# Shaping a minibinder around a tryptophan-bearing loop

A tryptophan, with a second one beside it in a loop, marks this site on the phage ABA sandwich domain-containing protein from Paenibacillus. The binder is a helical minibinder of 72 residues.

Target sequence: MIDMSVKDMTDQHLNRVIAELMGYRVVNLNPEWWRNKAYWVLNEPLEERQHIGKGTEDEAWCEAPDYCNDPAASLEVQAAVIELDRVAYVNNLYEACYEFKRVKYSVWDEINIAFLLNASPRQRAEAAYLTLSSQD

Starting binder: SALKELLKEGLKNGKIRSRKLHKIAMESGGAFLSELKEELQKMSPEQRKKILKMVLQHFPEEAQEEIIEEVQ

The two are predicted to dock like this:
Amino acid sequence: MIDMSVKDMTDQHLNRVIAELMGYRVVNLNPEWWRNKAYWVLNEPLEERQHIGKGTEDEAWCEAPDYCNDPAASLEVQAAVIELDRVAYVNNLYEACYEFKRVKYSVWDEINIAFLLNASPRQRAEAAYLTLSSQD
Amino acid sequence: SALKELLKEGLKNGKIRSRKLHKIAMESGGAFLSELKEELQKMSPEQRKKILKMVLQHFPEEAQEEIIEEVQ
């Protein structure tokens, strides 16, 4: 379960948990003018993007960055996580990218580097999640 | 008022900031729709249509119906 759970996450689920770890929150609003009916809005930590009110919490989370499929979003979270713990991130990315473990003693060569350079957004997202979720 | 300044900003910039709009809508309480109607009535028909479209798109469709009914 622990080792296999990130691979089994849907893109939507992985995007949400990364966003939560990055400081995104979904707020529930129930205004008087709408007879206290509820809607949900995604809040960014920095208030840089506009977000639309949604009828469900899950719909609001869909406004968060698509780390799994948007190359730019995956690189942004990669940069943030490298700043946090570059050793953990690189090791997690290597595990996400490399189907066959060639060397236990971590001799870096051009083949291993090429795997990291060719990582997909999903692979970057998996490594970012594992690094973020291992922080105390 | 905070709503008046937001709508003026919207006319100038062609967009309305979502978090600020939601905050004003909550803080105005039951008066939000009447205040919105009052400000829209001060605008030309073209400006009114533009601003209303900008405001509506930030709310769920069901809420949009309520807003349209009240400010028309």
């Amino acid at each position: 379960m622990i080792d296999m759970s990130v691979k089994d996450m849907t893109d939507q689920h992985l995007n949400r948990v990364i966003a939560e770890l990055m400081g995104y929150r979904v707020v529930n609003l129930n205004p008087e003018w709408w007879r206290n009916k509820a809607y949900w809005v995604l809040n960014e930590p920095l208030e840089e993007r506009q977000h639309i009110g949604k009828g469900t919490e899950d719909e609001a989370w869909c406004e968060a960055p698509d780390y799994c499929n948007d190359p730019a979003a995956s690189l942004e979270v990669q940069a943030a996580v490298i700043e946090l713990d570059r050793v953990a991130y690189v090791n997690n990315l290597y595990e996400a990218c490399y189907e066959f473990k060639r060397v236990k003693y971590s001799v870096w060569d051009e083949i291993n580097i090429a795997f990291l350079l060719n990582a997909s957004p999903r692979q970057r997202a998996e490594a970012a999640y594992l690094t973020l979720s291992s922080q105390d | 008022s905070a709503l008046k300044e937001l709508l003026k900003e919207g006319l100038k910039n062609g967009k309305i900031r979502s978090r600020k709009l939601h905050k004003i809508a909550m803080e105005s309480g039951g008066a939000f729709l009447s205040e919105l109607k009052e400000e829209l009535q001060k605008m030309s028909p073209e400006q009114r249509k533009k601003i209303l479209k900008m405001v509506l798109q930030h709310f769920p469709e069901e809420a949009q119906e309520e807003i349209i009914e009240e400010v028309q």

Every structure here is predicted, and every binding verdict is computed from those structures, not measured. Each step mutates the reference, the best design so far. Residues belong to the binder unless marked as the target's.

## Step 1

How do histidine in place of Ser18, valine in place of Phe32 and glutamine in place of Glu62 alter recognition of the target?

Predicted recognition worsens sharply, and no reliable pose emerges. In the reference, Ser18 hydrogen-bonds to the target's His51 backbone, Phe32 rests on its Trp33, and Glu62 pairs with its Lys37. Crowding, a smaller hydrophobic surface or the lost charge could each contribute.

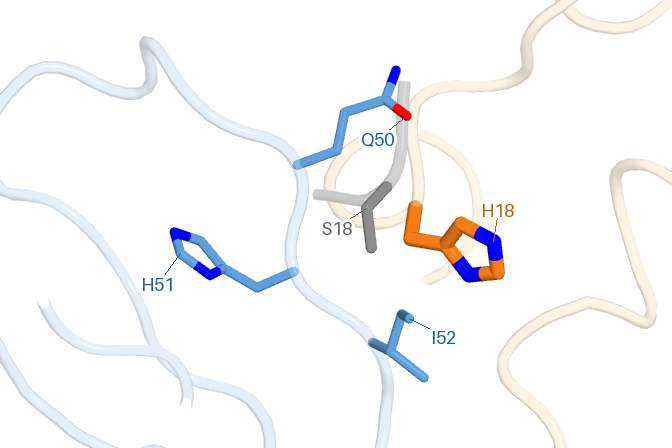
Histidine in place of Ser18, laid onto the reference pose near the target's Gln50, His51 and Ile52, with the old side chain gray, the new orange and the target blue. Only one of the repeated predictions is pictured each time, with dashes for its possible hydrogen bonds; a bond that most other predictions lack is treated as absent in the text.

## Step 2

Does the binder bind better with leucine in place of Ala25, Phe32 and Glu62, and aspartate in place of Leu33?

No, it is predicted to bind far worse, with no dependable placement. Ala25, Phe32 and Leu33 all meet the target's Trp33 in the reference. Aspartate probably makes a poor neighbour for that greasy ring, though the other mutations may share the blame.

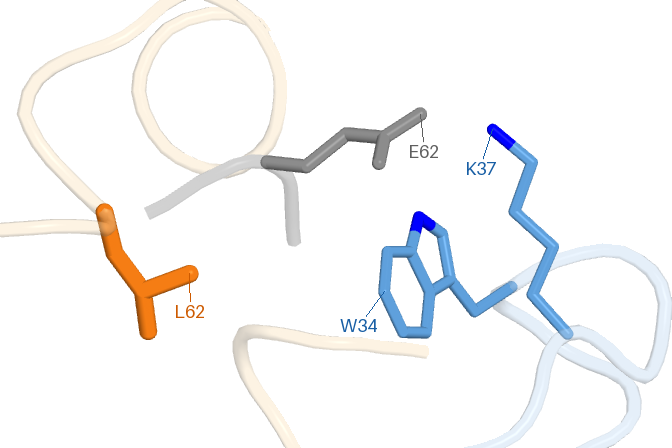
Leucine in place of Glu62, overlaid on the reference pose by the target's Trp34 and Lys37.

## Step 3

What would you expect from histidine in place of Arg19 and lysine in place of Glu62?

Expect weaker binding, likely, and an uncertain pose. Arg19, in helix 2, lies along the target's Asn43 and Glu47 and bonds to its Glu44 backbone, which histidine may not reach. Lys62 puts a positive charge where glutamate paired with the target's Lys37.

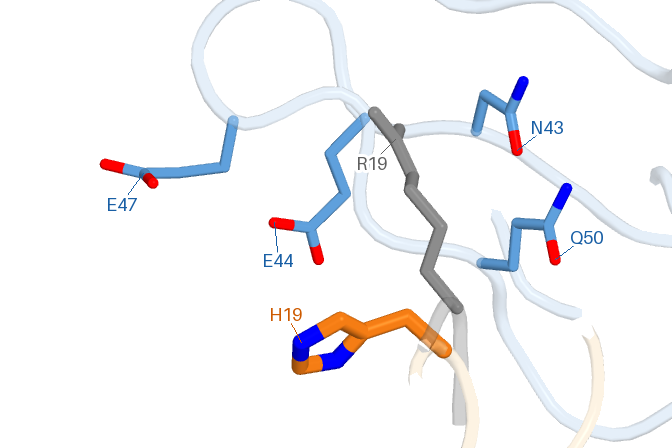
Histidine in place of Arg19, with the target's Asn43, Glu44, Glu47 and Gln50.

## Step 4

Are lysine in place of Ala25, aspartate in place of Phe59 and proline in place of Ala63 bad news for binding?

Yes, very bad news in the prediction, which cannot settle the binder on the target. All three original residues contact the target's Trp33, and Phe59 also meets its Tyr39. Charges plausibly suit this aromatic patch badly, and proline may distort helix 5.

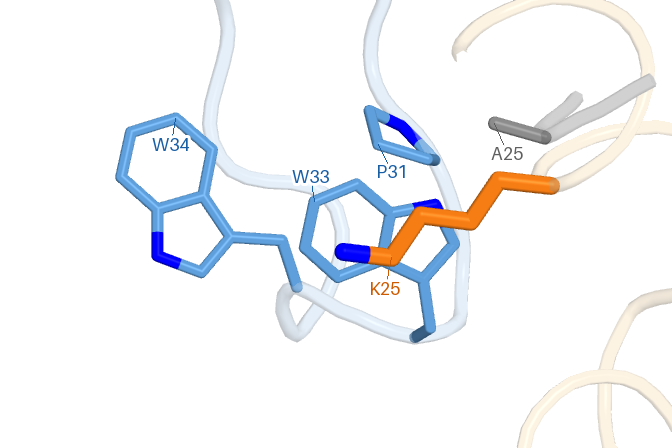
Lysine in place of Ala25, superimposed on the reference pose near the target's Pro31, Trp33 and Trp34.

## Step 5

How do methionine in place of Arg17, serine in place of Ala25 and aspartate in place of Gln57 change recognition?

Modelled recognition improves, and this becomes the reference. Ala25 bonded to the target's Trp33 through its backbone, whereas Ser25 both hydrogen-bonds to that residue and nestles against it. Positions 17 and 57 still only graze the target, so the small, polar serine is the likeliest contributor, though it is not tested alone.

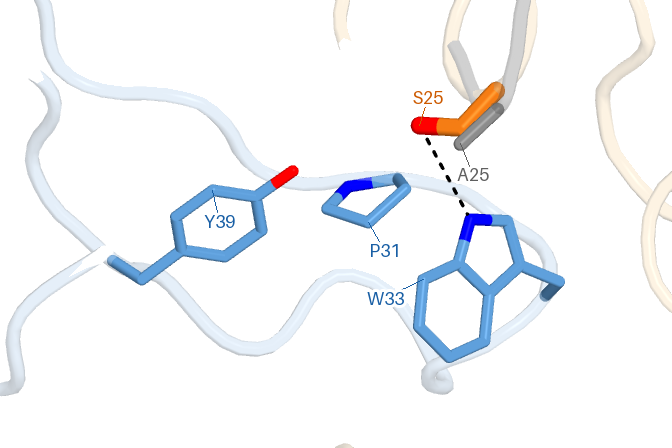
Serine in place of Ala25, with the target's Pro31, Trp33 and Tyr39.

## Step 6

Is binding better with lysine in place of Ile16 and leucine in place of Gly29?

No, computed binding is much worse, with no trustworthy pose. Ile16 bonds to the target's Gln50 only through its backbone, and Gly29 just brushes its Glu32 and Trp33. These contacts explain little; the mutations may disturb the binder's own loops.

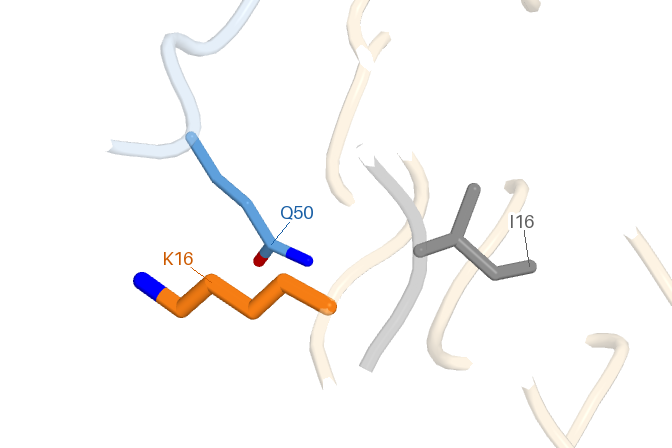
Lysine in place of Ile16, laid onto the reference pose beside the target's Gln50.

## Step 7

What should we expect from glutamine in place of His22 and leucine in place of Ile67?

Expect stronger binding, probably, and both mutations carry forward. His22 lay against the target's strand residues Leu29, Tyr39 and Val41, bonding to the tyrosine. Flexible Gln22 keeps the leucine contact and bonds to the target's Asn43 instead. Leu67, like isoleucine, touches the target's Trp33.

Elsewhere, Glu66 gains a hydrogen bond to the target's Trp34, Met54 replaces Ile16 in bonding to its Gln50, and Ser18 lets go of its Gln50 and His51. The benefit may come from this wider resettling.

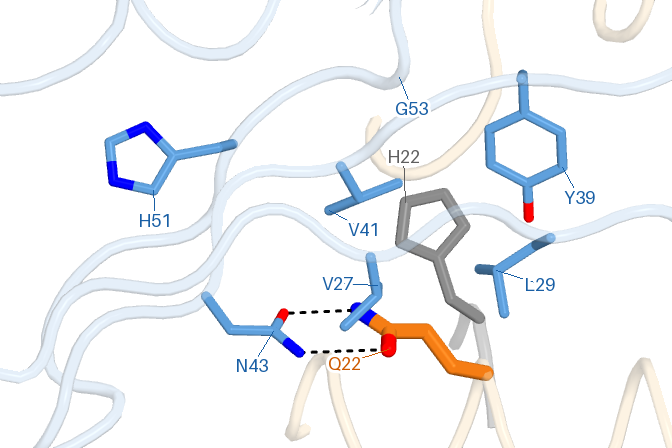
Glutamine in place of His22, among the target's Leu29, Tyr39, Val41 and Asn43.

## Step 8

Is it bad news to have glutamate in place of Lys4, asparagine in place of Met17, lysine in place of Arg19 and phenylalanine in place of Glu66?

Yes, predicted binding falls steeply and the pose is unresolved. Lys4 and Met17 have little or no target contact. Lysine keeps the charge with which Arg19 pairs with the target's Glu47, but not its shape. Phenylalanine can reproduce neither Glu66's hydrogen bond to the target's Trp34 nor its salt bridge to the target's Arg35.

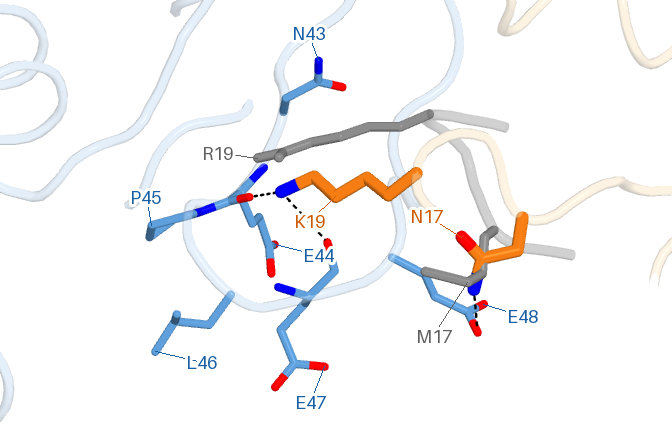
Lysine in place of Arg19 and asparagine in place of Met17, along the target's Asn43 to Glu48.

## Step 9

How is recognition affected by alanine in place of Ser18, histidine in place of Gln22, glutamine in place of Met26 and proline in place of Ala63?

It worsens greatly in the model, leaving no credible arrangement. Histidine is compatible with docking in the starting design, so suspicion falls more on proline in helix 5, or on polar glutamine where Met26 covers the target's Leu29, Asn30 and Pro31.

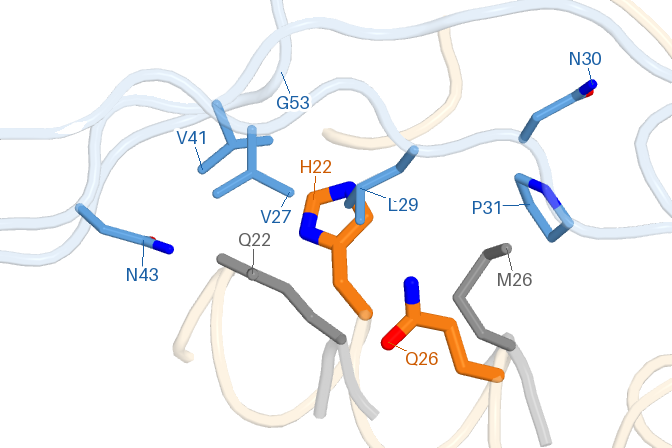
Histidine in place of Gln22 and glutamine in place of Met26, near the target's Leu29, Pro31 and Asn43.

## Step 10

Does binding improve with alanine in place of Met26, serine in place of Gly29, arginine in place of Gly30 and tyrosine in place of Leu33?

No, it is predicted to be far worse, and the binder's position is unclear. Alanine lacks methionine's reach, and tyrosine adds bulk beside the target's Trp33. Replacing both glycines may also strain the loop whose backbone bonds to the target's Glu32.

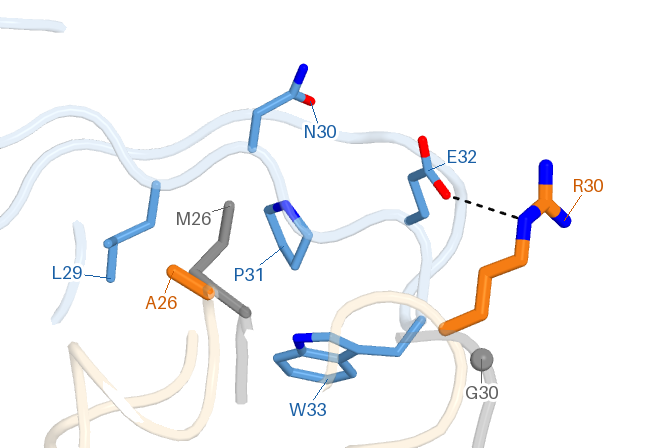
Alanine in place of Met26 and arginine in place of Gly30, facing the target's Leu29 to Trp33.

## Step 11

What would you expect with isoleucine in place of Leu33, histidine in place of Gln64 and arginine in place of Glu66?

Weaker binding is the likely result. Ile33 still meets the target's Trp33, and His64 loses only a glancing contact. Arg66 bonds to the target's Trp33 backbone, but gives up glutamate's hold on its Trp34 and faces its Arg35 with a like charge. Repulsion replacing a salt bridge is the most plausible cause.

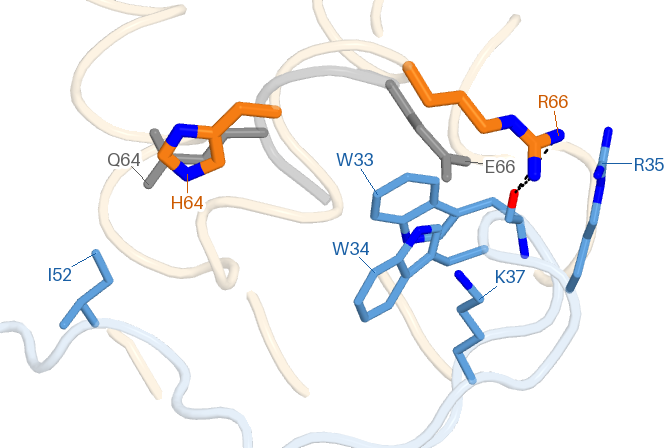
Arginine in place of Glu66 and histidine in place of Gln64, with the target's Trp34, Arg35 and Ile52.

## Step 12

Are proline in place of Met17, glutamine in place of Arg19, tyrosine in place of Asp57 and aspartate in place of Glu62 bad news?

No, the prediction is good news, and this is the new reference. Tyr57, in helix 4, lies across the target's Gln50, His51 and Ile52, which aspartate only skimmed. Gln19 trades the salt bridge with the target's Glu47 for a hydrogen bond, while Pro17 stays peripheral. Asp62 still touches the target's Trp34 but loses the pairing with its Lys37.

Gln22 also gains contact with the target's Val41, and Ala63 leaves its Trp33. The tyrosine's broad ring may outweigh the lost charge pairs, but no mutation is isolated.

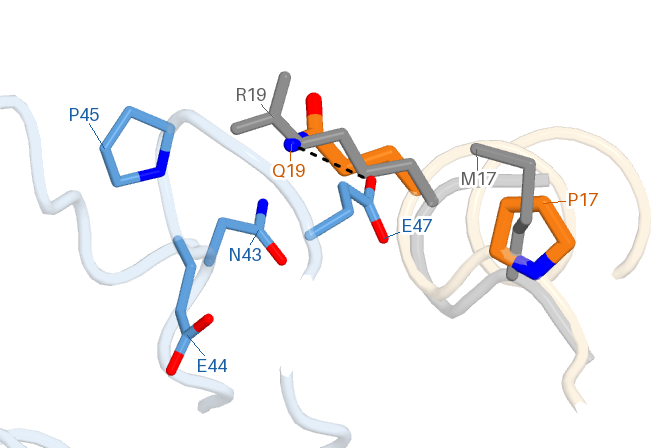
Glutamine in place of Arg19 and proline in place of Met17, beside the target's Asn43, Glu44, Pro45 and Glu47.

## Step 13

What happens to recognition with methionine in place of Ser18, leucine in place of Phe32, valine in place of Ala63 and isoleucine in place of Leu67?

Predicted recognition deteriorates badly, without a convincing pose. Positions 32, 63 and 67 line the target's tryptophan pair in the reference, and all remain hydrophobic. Shape may therefore matter as well as greasiness, although the larger residue at 18 could also interfere.

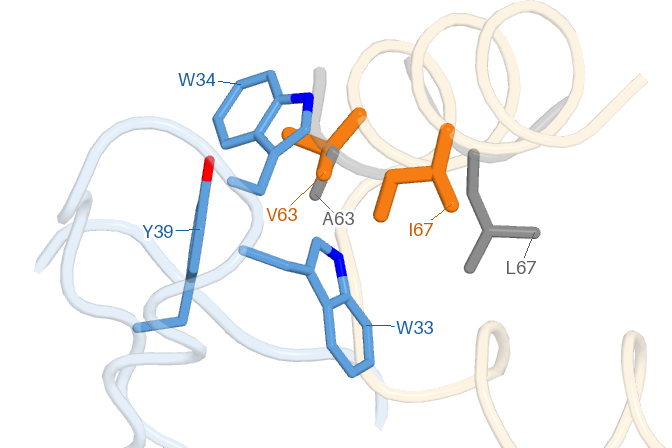
Valine in place of Ala63 and isoleucine in place of Leu67, by the target's Trp33, Trp34 and Tyr39.

## Step 14

Does the binder do better with phenylalanine in place of Leu33, asparagine in place of Met54 and alanine in place of Asp62?

No, modelled binding is much worse. Phe33 and Ala62 keep their tryptophan contacts, but Asn54 loses the backbone bond to the target's Gln50. Leu67 leaves the target's Trp33 as Ala63 returns to it, and Gln22 leaves its Val41. The bulkier ring may be shifting its neighbours.

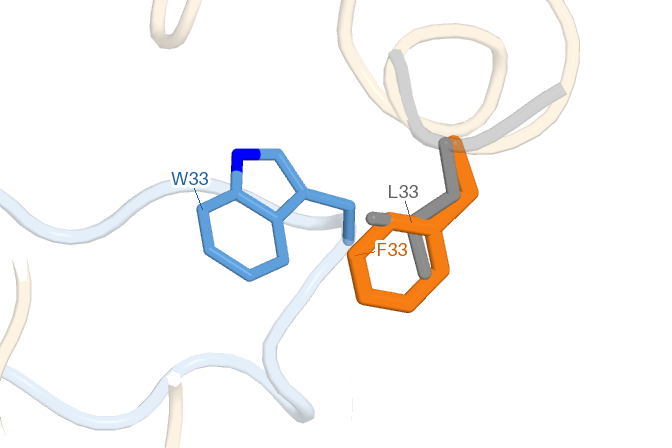
Phenylalanine in place of Leu33, against the target's Trp33.

## Step 15

What would you expect from methionine in place of Tyr57 and isoleucine in place of Ala63?

Expect much weaker binding, likely. Met57 only skims the stretch that tyrosine covered. Ile63 reaches beyond the target's Trp34 to its Trp33, Lys37 and Tyr39, and Asp62 gains a salt bridge to that lysine. Yet Pro60 comes off the target's Trp34, Glu66 off its Arg35 and Gln22 off its Val41. Isoleucine may act as a wedge, so touching more need not mean fitting better.

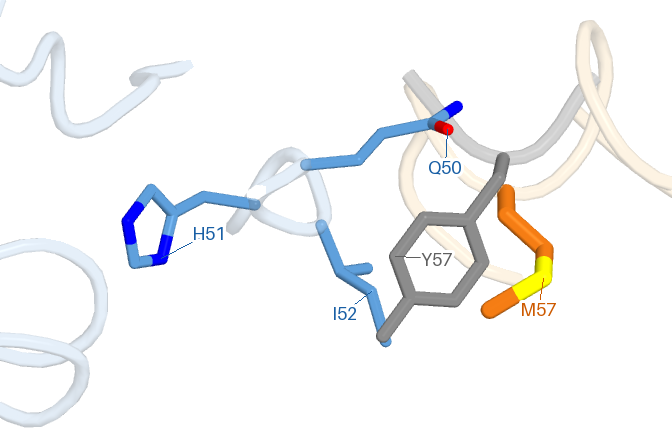
Methionine in place of Tyr57, next to the target's Gln50, His51 and Ile52.

## Step 16

Are asparagine in place of Gln22, serine in place of Phe59 and valine in place of Leu67 bad news for binding?

Yes, the predicted loss is large and the docking uncertain. Each side chain shrinks. Asparagine may fall short of the target's Asn43, while serine and valine offer less cover for its Trp33.

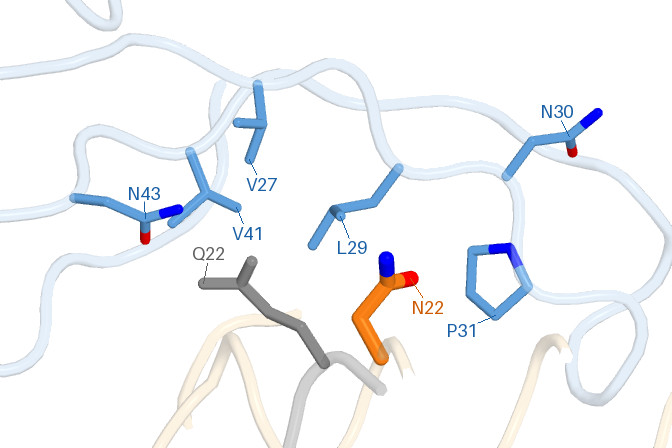
Asparagine in place of Gln22, near the target's Leu29, Val41 and Asn43.

## What does this target want from a binder?

The best design comes from step 12 and is predicted to bind far better than the start. It carries Pro17, Gln19, Gln22, Ser25, Tyr57, Asp62 and Leu67.

Final binder: SALKELLKEGLKNGKIPSQKLQKISMESGGAFLSELKEELQKMSPEQRKKILKMVLYHFPEDAQEELIEEVQ

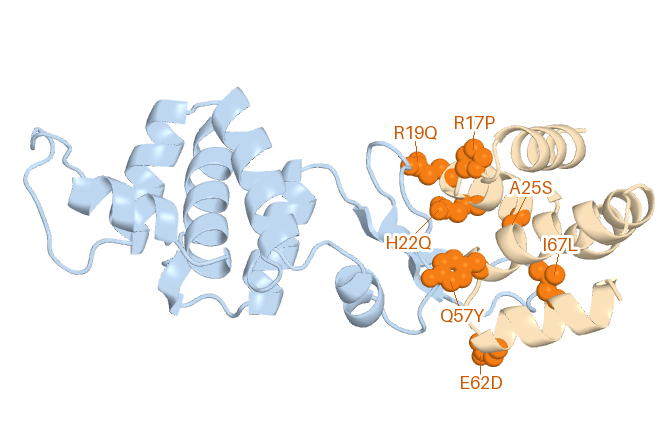
The final complex, with the target pale blue, the binder pale orange and side chains that differ from the start as orange spheres.

Because the mutations come in groups, preferences at single positions are inferences. The predictions favor hydrophobic cover for the target's Trp33 from Phe32, Leu33, Phe59 and Leu67, with a small hydrogen-bonding residue at 25. Beside the target's Trp34 they favor Pro60, a compact alanine at 63, and glutamate at 66 to pair with the target's Arg35 and Lys37.

Farther out, they favor methionine at 26 over the target's Leu29 to Pro31, glutamines at 19 and 22 bonding to its Glu47 and Asn43, and an aromatic ring at 57 across its Gln50 to Ile52. His58 and the Met54 backbone add further hydrogen bonds.

The predictions argue against charges in the hydrophobic cover, positive residues at 62 or 66, proline or branched side chains at 63, and replacing the loop glycines at 29 and 30.